# Reading a nanobody interface on a GNAT family acetyltransferase

The starting design is a nanobody that sits against strands and loops of a GNAT family acetyltransferase from Lachnospiraceae. All structures and binding outcomes here are computed from models of the complex, not measured.

Target: MITDHNLPLNYIKKENLTGSYQGMRFMFTKEEEGLLVYIWPEPYCFEKTEDAKKTAKLFDFSEEGKLAAIDWMNEQYQARKSEWQSAVDY

Starting nanobody: QVQLVESGGRLVQTGGSLRLSCAASGDTFSILKIGWFRQAPGKEREFVAAIYWSGGLSYYADSVAGRFTISRDNAKNTVALQMNSLKPEDTAIYYCAADLKDPYLRRWAYWGQGTQVTVSS

Here is the predicted structure of the unmutated complex.
């Protein structure tokens, strides 16, 4: 389960923040006044992954929006678990 | 240089639907994504939706998510905004804008003239 650990908004305000969770990669970005979150399956970085494999959603740039983003990412992980688990298979 | 022209804005009733179109021309290879923004009288411009020019990845403001759909027709160099379940709060001038691949340029560098959408109660 993805948690709020080490996802500081002050960092995201200045830099993209990337990570992964068990075959699902993610990136937090600041977009205009919002928090834009991308998810996609491993193994490639954002730039090398086809856009068709990516999902994006915009949240408020706030602690409340970040918590909503984490909830959404955990929902997506569970709902699409075979996609993320297939990406880590050999 | 990129030129953008919006069309399709009109008066519709609450609960109705409307489809806006944005036609892009000029140096379209320089486009990273096309976005829709809107501005109601006396309010600041706000983001509505965006789509990547290549590949079609899209995202939405929370206020329109689930009601609006952005799409791209690569063959026609157009981007559409399908607006369903319209509310009076959606009344605004709608603009399309181009965000370019070059990171040294300002974000959303090119804008269309706008198209008026009015949602009556």
């Amino acid at each position: 389960m993805i948690t709020d650990h080490n996802l500081p908004l002050n960092y995201i305000k200045k830099e993209n923040l990337t990570g992964s969770y068990q075959g699902m990669r993610f990136m937090f970005t600041k977009e205009e006044e919002g928090l834009l979150v991308y998810i996609w399956p491993e193994p490639y970085c954002f730039e090398k992954t086809e856009d068709a494999k990516k999902t994006a959603k915009l949240f408020d740039f706030s602690e409340e929006g970040k918590l909503a983003a984490i909830d959404w990412m955990n929902e997506q992980y569970q709902a699409r678990k075979s996609e993320w688990q297939s990406a880590v298979d050999y | 240089q990129v030129q953008l022209v919006e069309s399709g804005g009109r008066l519709v009733q609450t609960g109705g639907s409307l489809r806006l179109s944005c036609a892009a021309s000029g140096d379209t290879f320089s486009i990273l994504k096309i976005g829709w923004f809107r501005q109601a009288p006396g309010k600041e411009r706000e983001f509505v939706a965006a789509i990547y020019w290549s590949g079609g990845l899209s995202y939405y403001a929370d206020s329109v998510a689930g009601r609006f759909t952005i799409s791209r027709d690569n063959a026609k160099n157009t981007v559409a905004l399908q607006m369903n379940s319209l509310k009076p709060e959606d009344t605004a001038i709608y603009y399309c804008a181009a965000d370019l691949k070059d990171p040294y340029l300002r974000r959303w560098a090119y804008w269309g003239q706008g198209t008026q959408v009015t949602v009556s109660s």

Numbering runs sequentially along each chain, without antibody conventions.

The binder's Lys33 (CDR1) and Arg107 (CDR3) form salt bridges with target Glu31. In CDR2, Tyr52 hydrogen-bonds to target Tyr38, and Leu57 lies against target Tyr38, Asp51 and Lys54 through Ala56. Tyr59 hydrogen-bonds to target Glu31 and rests on Leu36 and Ala56. Framework Phe47 meets target Leu58.

Every replacement is made in the incumbent, the best design so far.

## Design 1

Problem: Could L57D cost the binder some of its predicted grip?

Solution: Yes, the grip loosens greatly. The binder's Leu57 nestled against target Tyr38 and Asp51, whereas the aspartate variant cannot be placed reliably. Swapping a hydrocarbon for a negative charge beside another acid is probably costly.

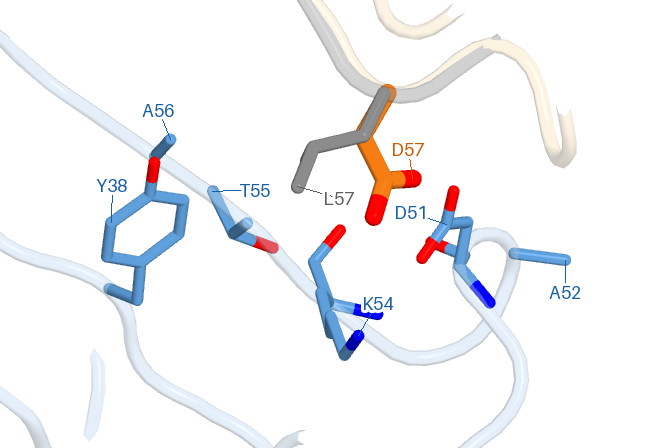
L57D is overlaid on the earlier pose near target Tyr38 and Asp51, with the old side chain gray, the new orange and target residues blue. Here and below, any dashes link polar atoms that lie close in one sampled model; the text goes by what most predictions agree on, which may be fewer bonds.

## Design 2

Problem: What is the expected affinity change for G55L with L57P?

Solution: A large decrease. In CDR2, Gly55 grazed target Asp51 and Leu57 covered the neighboring surface. The variant's pose is uncertain. Added bulk or proline's rigidity could disturb the loop, but the two are not separated here.

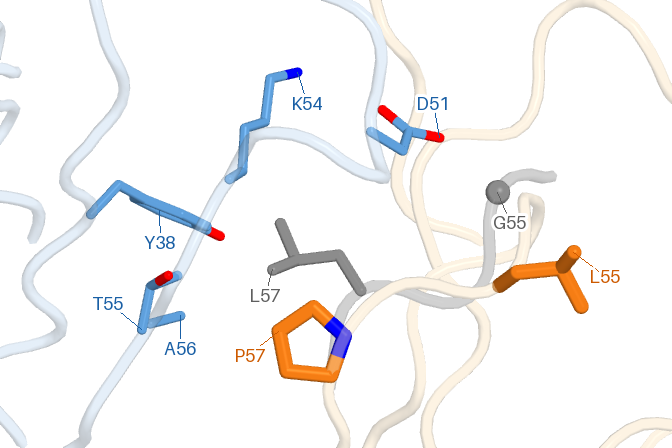
G55L and L57P appear with target Tyr38, Asp51 and Lys54.

## Design 3

Problem: Is the Y59R variant predicted to bind less or more avidly than the incumbent?

Solution: Far less avidly, with no dependable pose. Arginine could in principle pair with target Glu31, but it probably cannot reproduce the way Tyr59's ring rests on target Leu36 and Ala56.

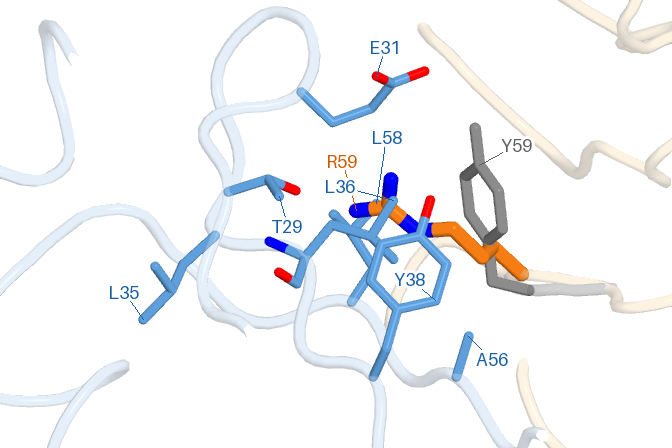
Y59R is overlaid near target Glu31, Leu36 and Ala56.

## Design 4

Problem: Is the W108Y variant modeled as a stronger or weaker binder than the incumbent?

Solution: Weaker. Trp108 in CDR3 only skims target Glu31 and Glu32, and the tyrosine variant finds no settled position. Such light contacts do not explain the loss.

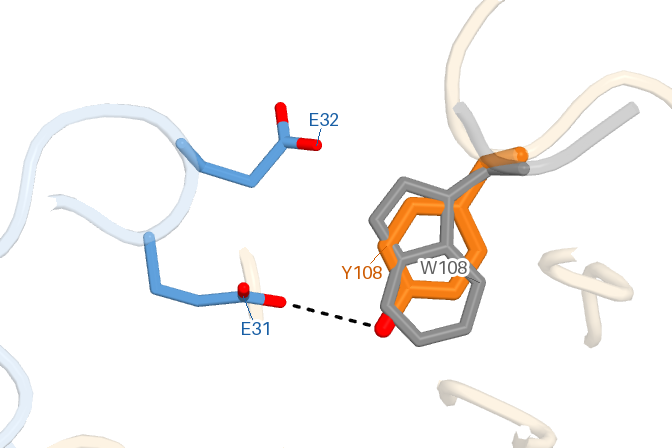
W108Y appears with target Glu31 and Glu32.

## Design 5

Problem: Could D99K weaken the binder's predicted hold?

Solution: No, the hold tightens greatly, and this design becomes the incumbent. Asp99 in CDR3 had no lasting target contact, while lysine forms a salt bridge with target Glu31. Reversing the charge likely suits this acidic patch. The binder's Arg107 and Tyr59 give up their bonds to Glu31, Tyr59 now hydrogen-bonds to target Glu33, and Phe47 also leans on that glutamate.

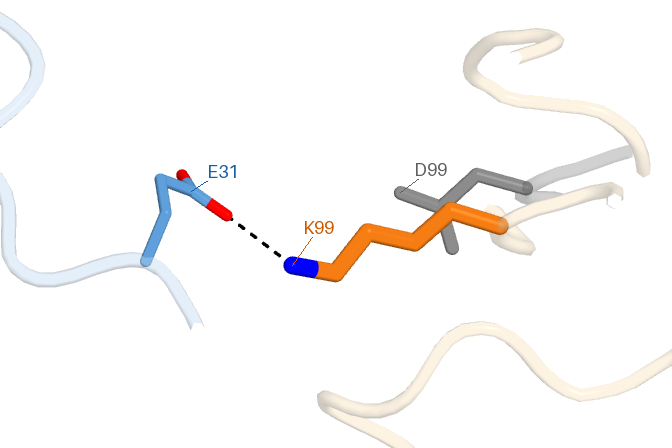
D99K appears with target Glu31.

## Design 6

Problem: What affinity change is expected from Y59E?

Solution: A large decrease. Tyr59 bonded to target Glu33 and lay over Leu36 and Ala56, but the glutamate variant has no trustworthy pose. Losing the ring probably hurts, and a negative charge among the target's acids may add repulsion.

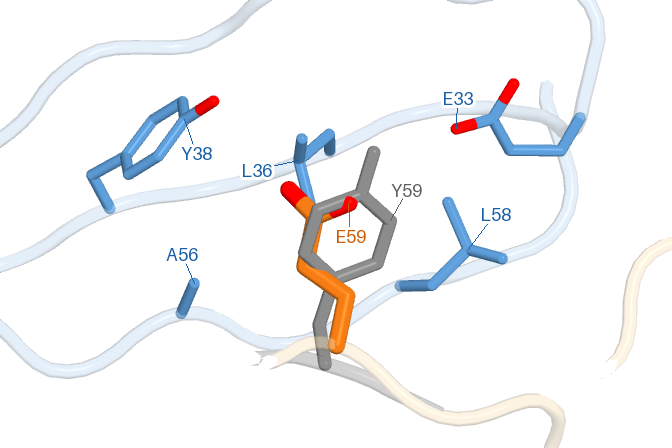
Y59E is overlaid near target Glu33, Leu36 and Ala56.

## Design 7

Problem: Would you expect the G55A variant to bind less or more avidly than the incumbent?

Solution: The prediction is far less avidly. Alanine presses against target Asp51, which glycine only brushed, so the contacts offer no clear cause. CDR2 may need glycine's backbone freedom here.

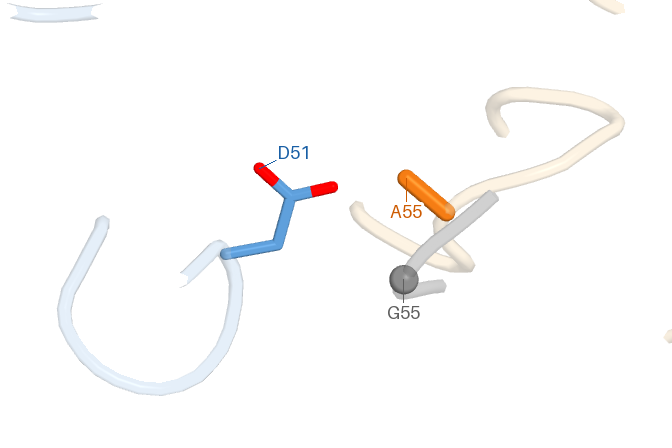
G55A appears with target Asp51.

## Design 8

Problem: Does Y52W with G55L make a stronger or weaker predicted binder?

Solution: Much weaker, and the pose is unresolved. Tryptophan lacks the hydroxyl of Tyr52, which hydrogen-bonded to target Tyr38, while leucine adds bulk near target Asp51. Either could be responsible.

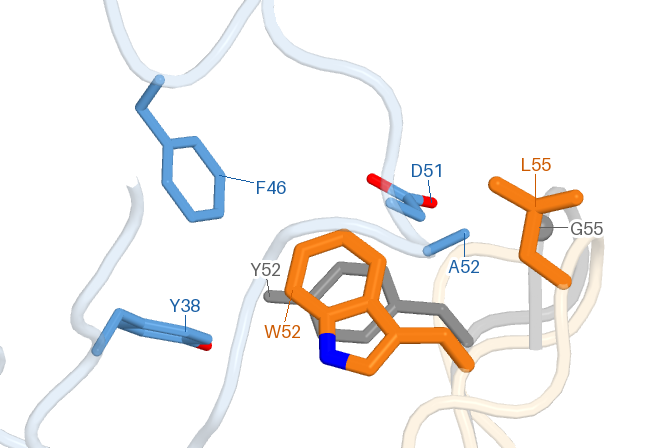
Y52W and G55L appear with target Tyr38, Phe46 and Asp51.

## Design 9

Problem: Could K33R with Y59H cost the binder some of its modeled grip?

Solution: Yes, a great deal, and the variant cannot be positioned with confidence. Arginine keeps the charge with which Lys33 paired with target Glu31, but changes its shape. Histidine has less reach than Tyr59 toward target Glu33. Their separate effects are unknown.

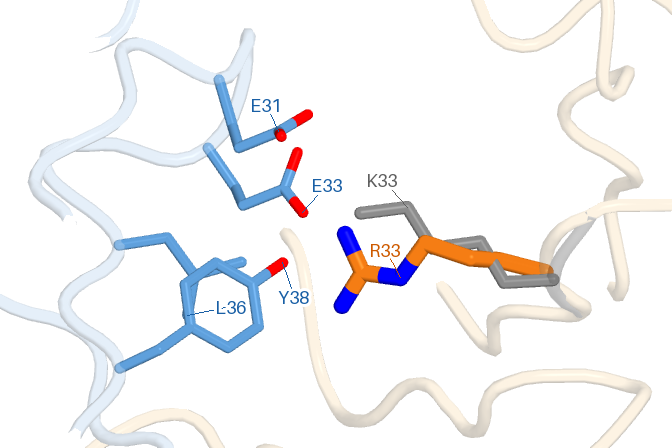
K33R is overlaid near target Glu31, Glu33 and Tyr38.

## Design 10

Problem: What is the expected affinity change for W108Y, now that Lys99 is present?

Solution: An increase, making this the incumbent. Trp108 here touched target Glu32 and Glu33 and hydrogen-bonded to the latter. Tyrosine instead rests against and bonds to Glu32. The binder's Phe47 and Tyr59 also shift from target Glu33 to Glu32, and Lys33 gains a salt bridge there. The contrast with Design 4 suggests that this replacement depends on the residue at binder position 99.

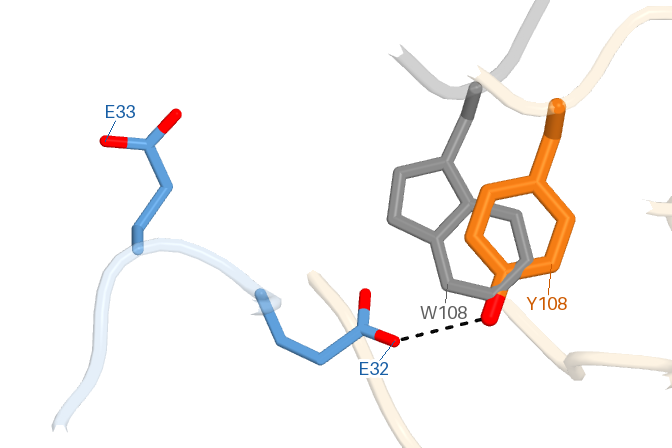
W108Y appears with target Glu32 and Glu33.

## Design 11

Problem: Is the Y108F variant predicted to bind less or more avidly?

Solution: Far less avidly. Phenylalanine lies against target Glu31 and Glu32, but its hydrogen bond to Glu32 involves the backbone. The binder's Lys33 loses its salt bridge to Glu32, and new contacts, including Lys33 with target Tyr38, do not compensate. Tyr108's hydroxyl probably helps organize this cluster.

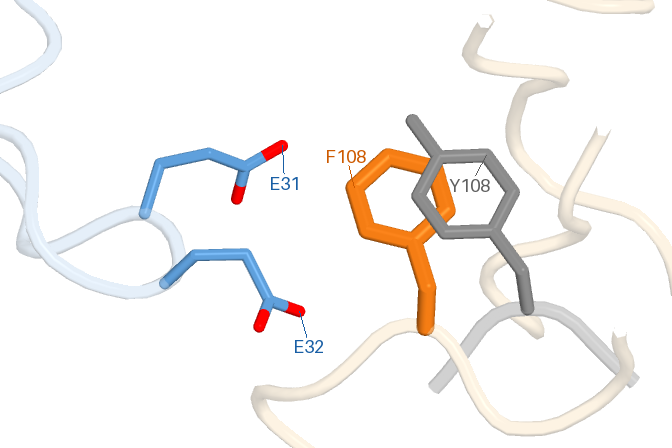
Y108F appears with target Glu31 and Glu32.

## Design 12

Problem: Is the Y59K variant a stronger or weaker predicted binder than the incumbent?

Solution: Much weaker. In a different pose, lysine makes a salt bridge with target Glu32, but Tyr59's contacts with target Leu36 and Ala56 are gone. Matching charge apparently cannot replace the ring's fit.

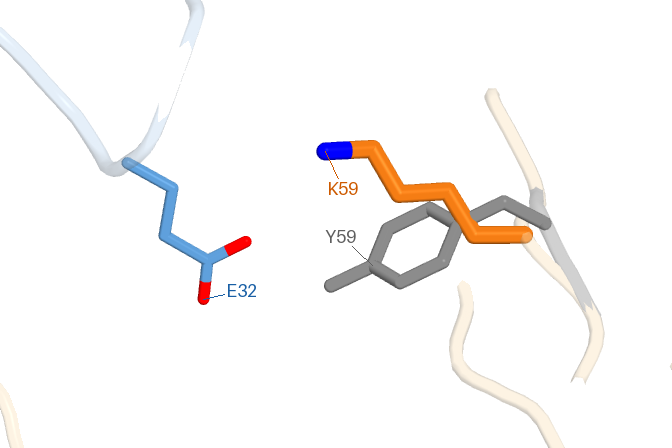
Y59K appears with target Glu32, the old binder overlaid on the new pose.

## Design 13

Problem: Could L57P with Y59K loosen the predicted grip?

Solution: Yes, greatly. The binder repositions, with proline touching target Leu58 instead of Leu57's patch around target Tyr38. Lysine again pairs with target Glu32. Y59K was damaging alone, so proline's share is unclear.

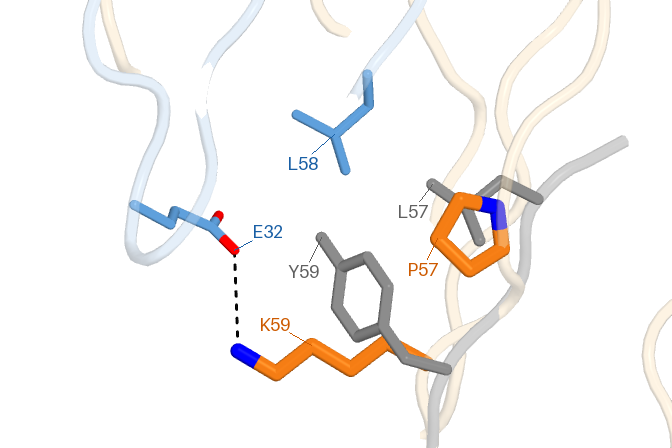
L57P and Y59K appear with target Glu32 and Leu58, the old binder overlaid on the new pose.

## Design 14

Problem: What affinity change is expected from S58Y with K99R?

Solution: A large increase, and both replacements pass into the new incumbent. Tyr58 in CDR2 only grazes target Ala56, as serine did, and Arg99 keeps the salt bridge to target Glu31. Elsewhere, the binder's Ser54 gains a hydrogen bond and close contact with target Asp51, while Leu57 leaves Ala56. A better-seated CDR2 may explain the gain, but neither replacement can be credited alone.

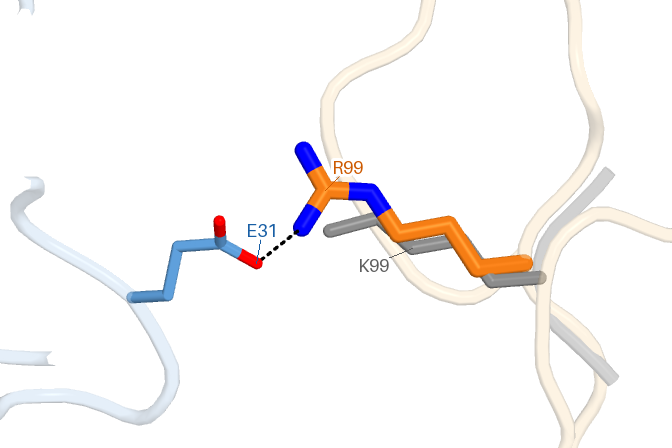
K99R appears with target Glu31.

## Design 15

Problem: Should S54T with L57E bind less or more avidly, according to the models?

Solution: Far less avidly. The pose changes, and Thr54 merely brushes target Thr55 and Ala56, giving up Ser54's bond to Asp51. Glu57 pairs with target Lys57 and touches Leu58, abandoning leucine's patch. This fits the poor showing of aspartate there, though threonine may contribute.

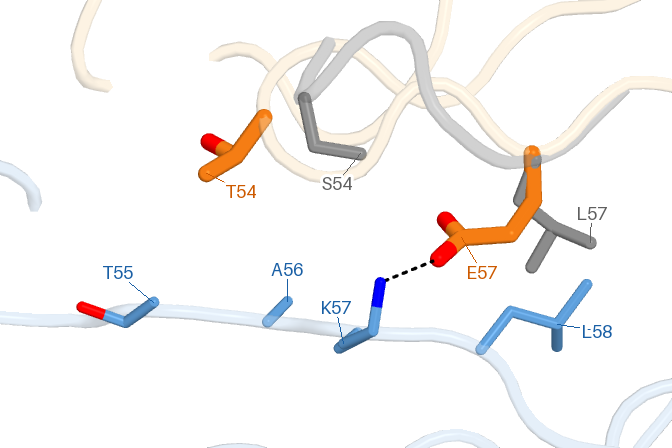
S54T and L57E appear with target Thr55 through Leu58, the old binder overlaid on the new pose.

## Design 16

Problem: Does Y52R make a stronger or weaker predicted binder?

Solution: Much weaker. Arginine trades Tyr52's bond and contact with target Tyr38 for contact with Phe46 and a salt bridge to Asp51. It also approaches the like-charged target Lys54, and the binder's Ser54 loses Asp51. These costs probably outweigh the new pairing.

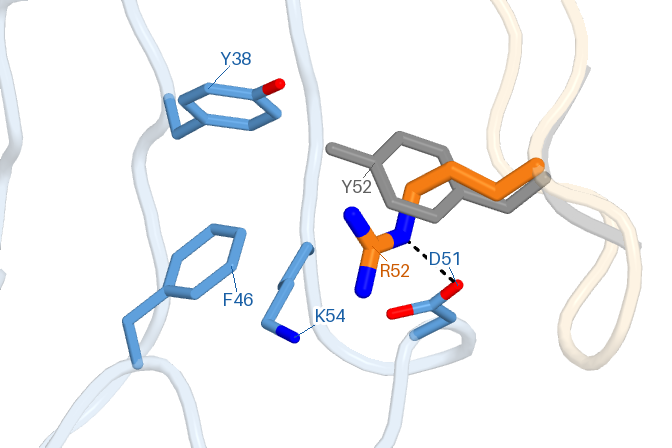
Y52R appears with target Tyr38, Phe46, Asp51 and Lys54.

## Design 17

Problem: Could Y59N cost the binder some of its predicted hold?

Solution: Yes, the hold loosens greatly, leaving the pose in doubt. Asparagine can hydrogen-bond, but is probably too small to reach target Glu32 while covering Leu36 and Ala56 as Tyr59 did.

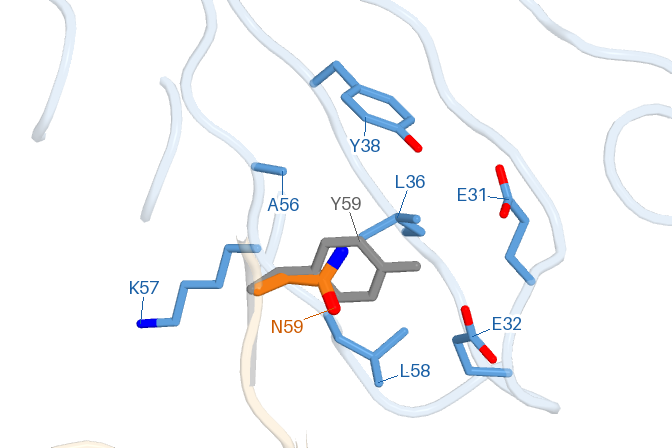
Y59N is overlaid near target Glu32, Leu36 and Ala56.

## Design 18

Problem: What is the expected affinity change for Y59F?

Solution: A large decrease. Phenylalanine still rests on target Leu36 and Ala56 but loses Tyr59's bond and contact with Glu32. The ring alone seems insufficient without the hydroxyl.

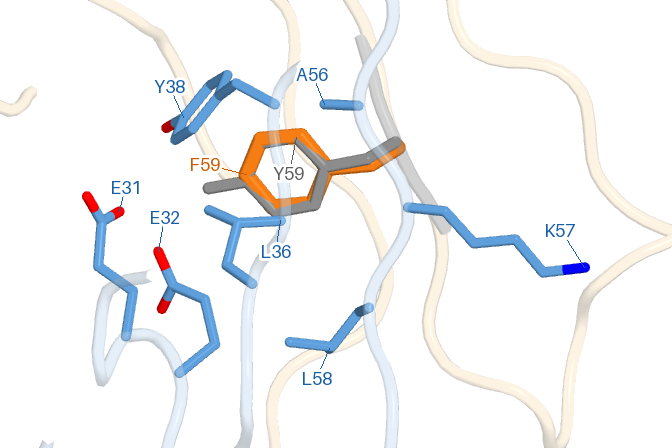
Y59F appears with target Glu32, Leu36 and Ala56.

## What this target wants

Design 14 is the best overall, carrying S58Y, D99R and W108Y relative to the start. Its interface is confidently modeled, and its predicted binding is far stronger.

Final nanobody: QVQLVESGGRLVQTGGSLRLSCAASGDTFSILKIGWFRQAPGKEREFVAAIYWSGGLYYYADSVAGRFTISRDNAKNTVALQMNSLKPEDTAIYYCAARLKDPYLRRYAYWGQGTQVTVSS

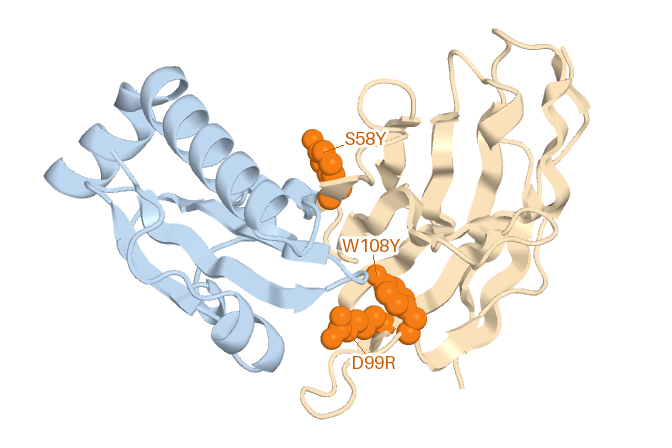
The final complex shows the target in pale blue, the binder in pale orange and the changed side chains as orange spheres.

The predictions favor meeting the target's acidic Glu31 and Glu32 with positive side chains at binder positions 33 and 99, supported by tyrosine hydroxyls at 59 and, once 99 is positive, 108. Position 59 also needs its ring over target Leu36 and Ala56. Around target Tyr38 and Asp51, they favor the binder's Tyr52, a small hydrogen-bonding Ser54, flexible Gly55 and hydrophobic Leu57. Phe47 adds contact with target Glu32 and Leu58.

They disfavor acids at binder positions 57, 59 and 99, any tested side chain at 55, and loss of the hydroxyl at 59 or 108. A new salt bridge is a poor trade when it displaces a well-fitted ring or leucine.